The target is the inhibitor I9 domain of subtilisin-like protease 5 from Trichophyton tonsurans.

Target sequence: YIVVMKDDTSQQDFSSHRVWISSIHHNKTRRGLDGAGVKQTYDFDHLRGYSGIFDEDTIKDISNDPKVAFVEPDAII

Starting minibinder: SKSAREIMRGKTAADLITFALRVIRNGTIPQLKDLISFIQDEIEREEREAAASGGVTRRYIENYIQYAKRLLASVKDRLAAVQ

Structure prediction before any mutation:
């Protein structure tokens, strides 16, 4: 998956979002729900986001965050 | 050296973002210009594909175009800064 933040997302809000995602992934790992989580983080002037491997429940939570613009599957281009 | 088109053969959207970060950080002026041309060609192609699509498929392509345009803007800003 690729997660793209809204273009008005501050660096602080982006960091807080990633901390929240890390806590969700850590909790799932402790319950034996194995997954890779965030793989790459992107912090350009015009693009804040990340790529990673997440289960459907986590993708739903990410998609519901008002700071997230959209979430899409990663695909060959 | 390899062109962006050669490097991106068989790569994913996440790979494009990662590659663009490397070019912004470490790329030469010719590499920045080549990457800009590649991303512009990608956007044009995907705009044609979106125009021929509907529903969920169109939404997916439009979201790809949105972050490709943001990536293009970042590469262009870097090129302007080093010229």
């Amino acid at each position: 998956y690729i997660v793209v933040m809204k273009d008005d997302t501050s660096q602080q809000d982006f960091s807080s979002h990633r901390v929240w995602i890390s806590s969700i992934h850590h909790n799932k790992t402790r319950r034996g729900l194995d997954g890779a989580g965030v793989k790459q983080t992107y912090d350009f002037d015009h693009l804040r986001g990340y790529s990673g491997i997440f289960d459907e429940d986590t993708i739903k939570d990410i998609s519901n965050d008002p700071k997230v613009a959209f979430v899409e599957p990663d695909a060959i281009i | 050296s390899k062109s962006a088109r050669e490097i991106m053969r068989g790569k994913t959207a996440a790979d494009l973002i990662t590659f663009a970060l490397r070019v912004i950080r470490n790329g030469t002026i010719p590499q920045l210009k080549d990457l800009i041309s590649f991303i512009q060609d990608e956007i044009e192609r995907e705009e044609r594909e979106a125009a021929a699509s509907g529903g969920v498929t169109r939404r997916y392509i439009e979201n790809y175009i949105q972050y490709a345009k943001r990536l293009l803007a970042s590469v262009k800003d870097r090129l302007a800064a080093v010229q």

Nothing here was measured: all structures and outcomes are computed predictions.

## Variant 1: positions 11 and 67

What does Lys11→Trp + Tyr67→Asp, in a binder loop and helix 4, do?

Prediction: The design ranks far worse, so the start remains the baseline. Lys11 originally shares a backbone hydrogen bond with target Ile77, while Tyr67 rests against target Val4 and Phe70. The altered binder cannot be placed reliably, and neither substitution can be blamed alone.

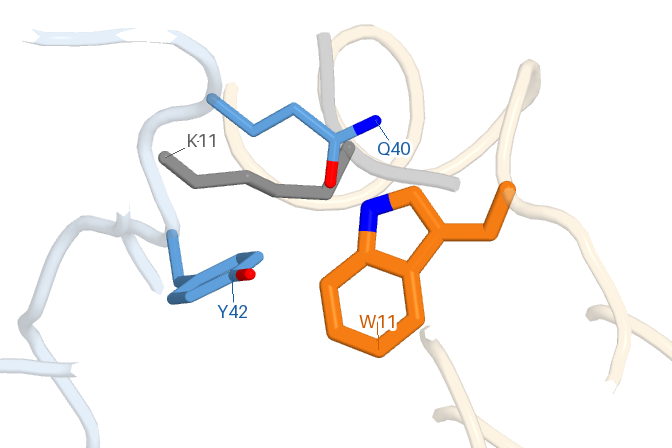
Lys11→Trp near target Gln40 and Tyr42, with the old binder overlaid on the new pose (old side chain gray, new orange, target blue). Each close-up shows one of several predicted models, with close polar atoms joined by dashes; the text follows the consensus of the predictions, so the two can differ.

## Variant 2: positions 17 and 42

How does Ile17→Leu + Glu42→Leu, in binder helices 2 and 3, fare?

Prediction: The modelled interface improves greatly, and both substitutions enter the baseline. Residue 17 keeps target Tyr42 and Phe44 but leaves Leu47. Leu42 lies against target Ile77, which the glutamate only grazed. Binder Ala14 and Thr18 gain hydrogen bonds to target Tyr42, although binder Tyr64 and Tyr67 lose packing. A better hydrophobic fit is plausible, but the credit cannot be divided.

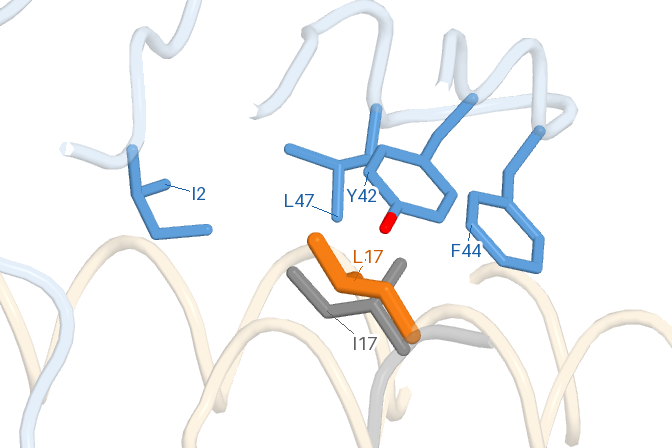
Ile17→Leu among target Ile2, Tyr42, Phe44 and Leu47.

## Variant 3: position 24

What follows from Ile24→Trp in binder helix 2?

Prediction: It is slightly inferior by the score and is dropped. Either side chain meets target Phe44, but with tryptophan present, binder Leu17 loses that ring and binder Leu21 loses target Tyr42. The bulky indole may nudge its helix out of place.

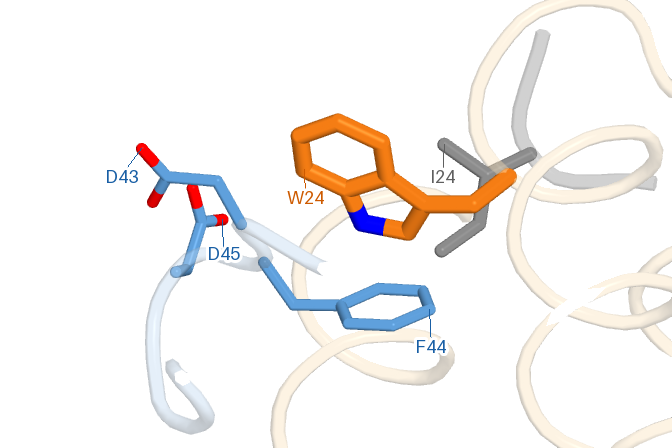
Ile24→Trp beside target Asp43, Phe44 and Asp45.

## Variant 4: position 60

Does Tyr60→Leu in binder helix 4 matter?

Prediction: The ranking is essentially unchanged, and the baseline keeps tyrosine. Both residues touch target Glu72, suggesting that this contact needs no aromatic ring.

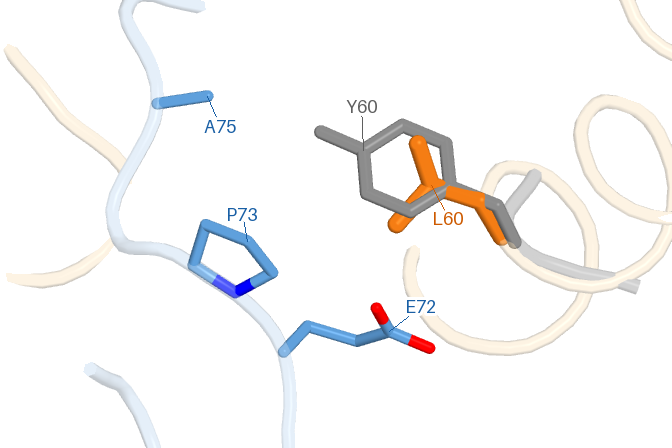
Tyr60→Leu near target Glu72, Pro73 and Ala75.

## Variant 5: positions 16 and 17

What about Leu16→Ile + Leu17→Phe in binder helix 2?

Prediction: This is a far poorer predicted binder, and the baseline stands. Residue 16 still meets target Ile77. Phe17 keeps target Tyr42 but trades Phe44 for Ile2 and Leu47, while binder Met8, Ala20 and Leu21 lose contacts. The larger ring may reseat the helix, though the branched Ile16 could also contribute.

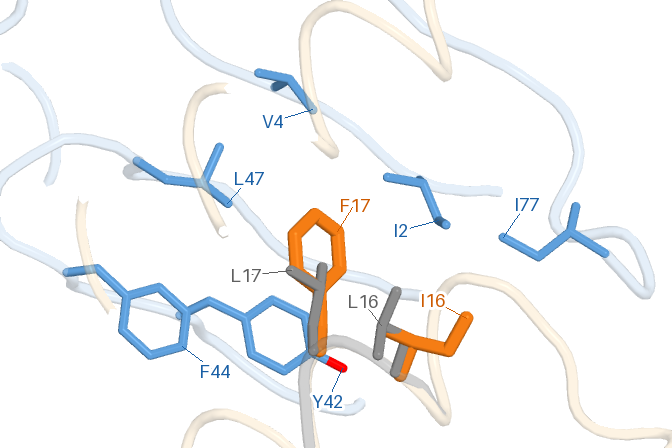
Leu16→Ile + Leu17→Phe with target Ile2, Val4, Tyr42, Phe44, Leu47 and Ile77.

## Variant 6: positions 21 and 66

Where does Leu21→Gly + Gln66→Ile, in binder helices 2 and 4, land?

Prediction: It ranks worse and is set aside. Leu21 covers target Tyr42 and Phe44, whereas glycine scarcely reaches Phe44. Residue 66 stays against target Phe70. Glycine removes hydrophobic surface and tends to loosen helices, making it the likelier cause, although it is not tested alone.

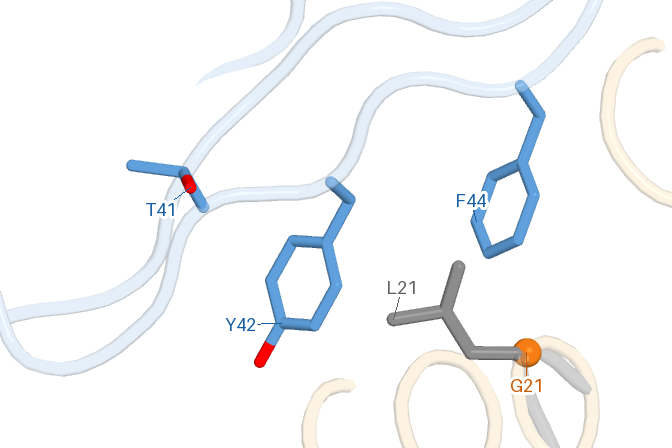
Leu21→Gly near target Thr41, Tyr42 and Phe44.

## Variant 7: position 12

What happens with Thr12→Leu, in the binder loop before helix 2?

Prediction: The substitution is computed to be highly unfavorable, so threonine stays. Thr12 hydrogen-bonds to target Asp74 and nestles against Ala75 and Ile76. With leucine, no dependable binding arrangement emerges, suggesting that the small, hydroxyl-bearing side chain anchors this loop.

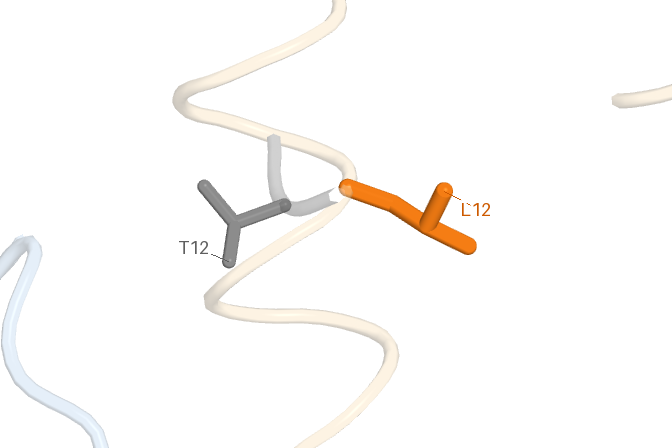
Thr12→Leu, with the old binder overlaid on the new pose and no target residue near enough to draw.

## Variant 8: positions 14 and 73

How does the binder respond to Ala14→Val + Ala73→Asn in helices 2 and 4?

Prediction: The modelled interface deteriorates sharply, and both alanines remain. Val14 presses against target Ile2, Ser51 and Asp74, but the backbone hydrogen bond between residue 14 and target Tyr42 disappears. Binder Thr18 and Leu21 also lose that tyrosine. Residue 73 keeps target His46. Crowding at 14 seems plausible, though the pairing leaves this uncertain.

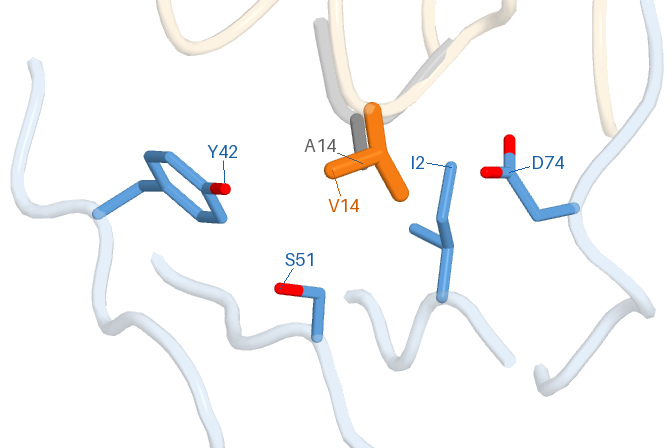
Ala14→Val among target Ile2, Tyr42, Ser51 and Asp74.

## Variant 9: position 60

What does Tyr60→Arg do in binder helix 4?

Prediction: It ranks better and becomes the baseline. Arginine preserves the contact with target Glu72, adds a salt bridge to it and reaches target Pro73. Since tyrosine and leucine perform alike here, the complementary charge probably explains the gain.

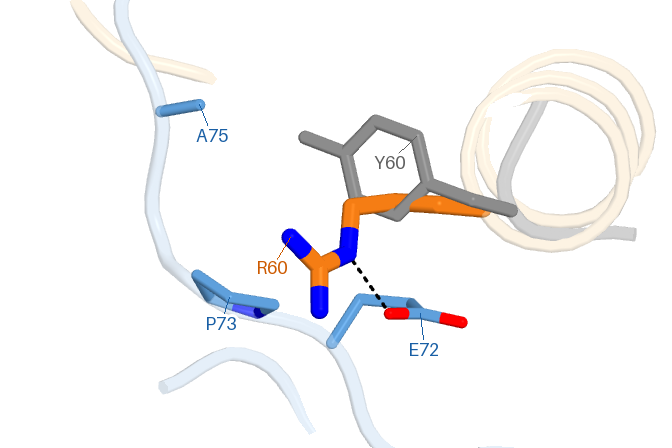
Tyr60→Arg near target Glu72, Pro73 and Ala75.

## Variant 10: position 46

How does Glu46→Tyr in binder helix 3 compare?

Prediction: It is slightly superior by the score and is carried forward. The glutamate has no consistent partner on the target, whereas tyrosine leans on target Ile77. Binder Arg45 also gains a hydrogen bond to that residue's backbone. Fuller cover of the hydrophobic isoleucine may account for the small benefit.

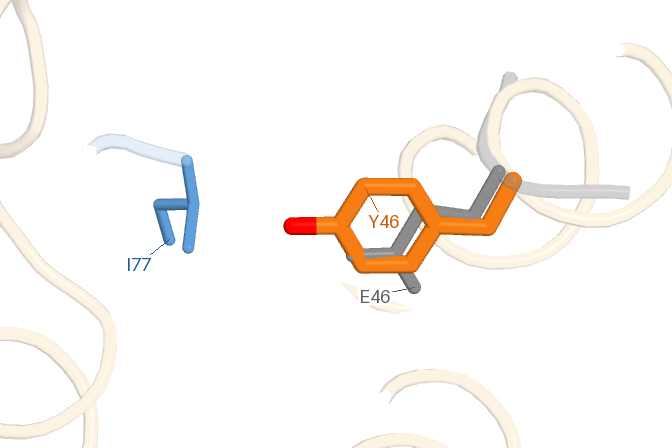
Glu46→Tyr beside target Ile77.

## Variant 11: position 71

What is the effect of Leu71→Val in binder helix 4?

Prediction: The result is a much poorer predicted binder, so leucine is retained. Leu71 reaches target Phe44, while valine merely brushes target Leu47. Binder Ala14, Ala20 and Leu21 lose packing too. Shorter and less suited to a helix, valine may leave this hydrophobic cluster unsupported.

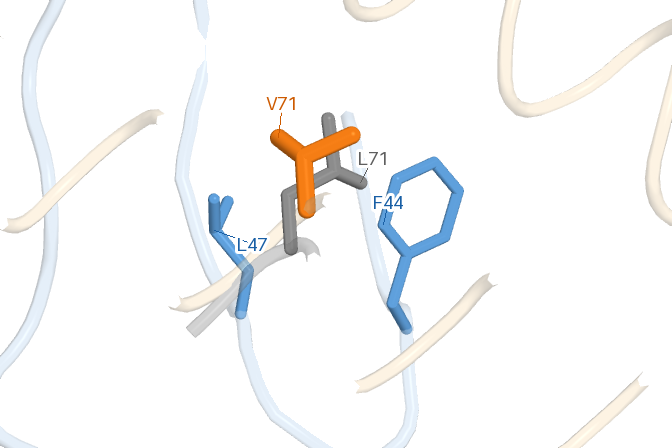
Leu71→Val near target Phe44 and Leu47.

## Variant 12: position 74

And Ser74→Glu, one turn farther along the same binder helix?

Prediction: It ranks far worse, leaving the baseline intact. Serine touches target Phe44 and hydrogen-bonds to the backbone of target His46. Glutamate keeps these and adds a bond to the backbone of target Asp45, yet binder Ala14 and Leu17 lose contacts. Extra length and a negative charge beside Asp45 may outweigh the local additions.

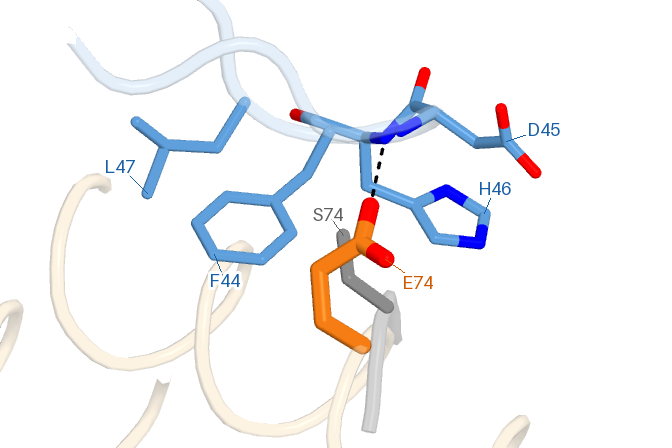
Ser74→Glu with target Phe44, Asp45, His46 and Leu47.

## Variant 13: position 42

Where does Leu42→Thr in binder helix 3 rank?

Prediction: It comes out about level, and the baseline keeps leucine. Threonine only skims target Ile77, which leucine contacts fully. Binder Met8 and Leu16 also lose Ile77, while binder Ala13 gains it. With binder Tyr46 present, a large hydrophobic residue at 42 appears dispensable.

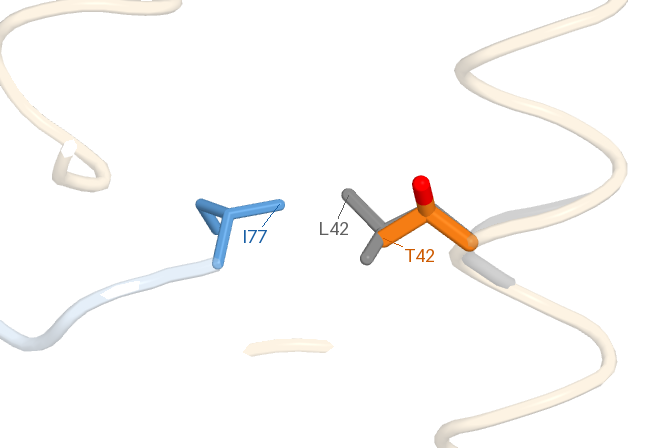
Leu42→Thr beside target Ile77.

## Variant 14: position 11

What comes of Lys11→Ile in the binder loop?

Prediction: The substitution is computed to be unfavorable and is not adopted. Isoleucine retains the backbone hydrogen bond with target Ile77 and adds packing there, while binder Thr12 loses target Ile76. The loop may shift, but the contacts do not clearly explain the decline.

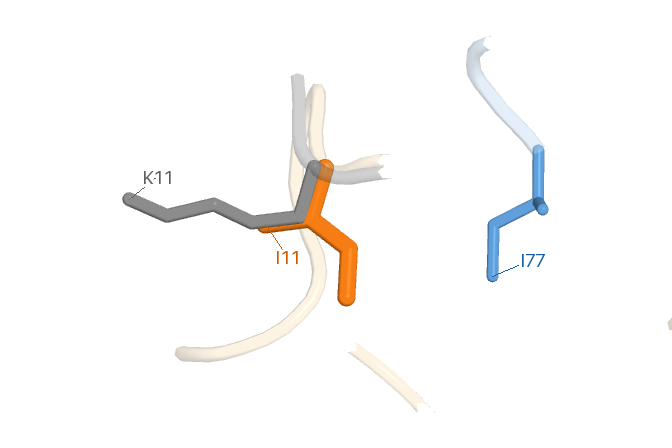
Lys11→Ile beside target Ile77.

## What the predictions favor

The best design carries Ile17→Leu + Glu42→Leu + Glu46→Tyr + Tyr60→Arg. It ranks far better than the start, and its interface is modelled with confidence.

Final sequence: SKSAREIMRGKTAADLLTFALRVIRNGTIPQLKDLISFIQDLIERYEREAAASGGVTRRRIENYIQYAKRLLASVKDRLAAVQ

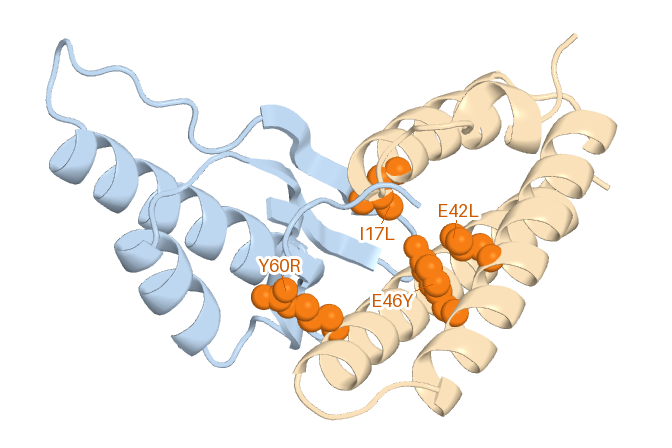
The final complex, with the target pale blue, the binder pale orange and side chains that differ from the start as orange spheres.

The predictions favor aliphatic side chains fitted to the target's hydrophobic patch of Tyr42, Phe44 and Leu47: leucine at binder positions 17, 21 and 71, and isoleucine at 24. Along target Asp74 to Ile77, they favor backbone hydrogen bonds from binder residues 11 to 14, with lysine at 11, threonine at 12 and probably a small residue at 14. A positive charge at binder position 60 suits target Glu72. Around target Ile77, binder Tyr46 helps slightly, and position 42 then accepts leucine or threonine.

On the binder, the predictions argue against large hydrophobic replacements at 11 and 12, a shorter side chain at 71, glutamate at 74 and, mildly, tryptophan at 24. Less certainly, because they appear only in paired substitutions, valine at 14, phenylalanine at 17 and glycine at 21 are also best avoided.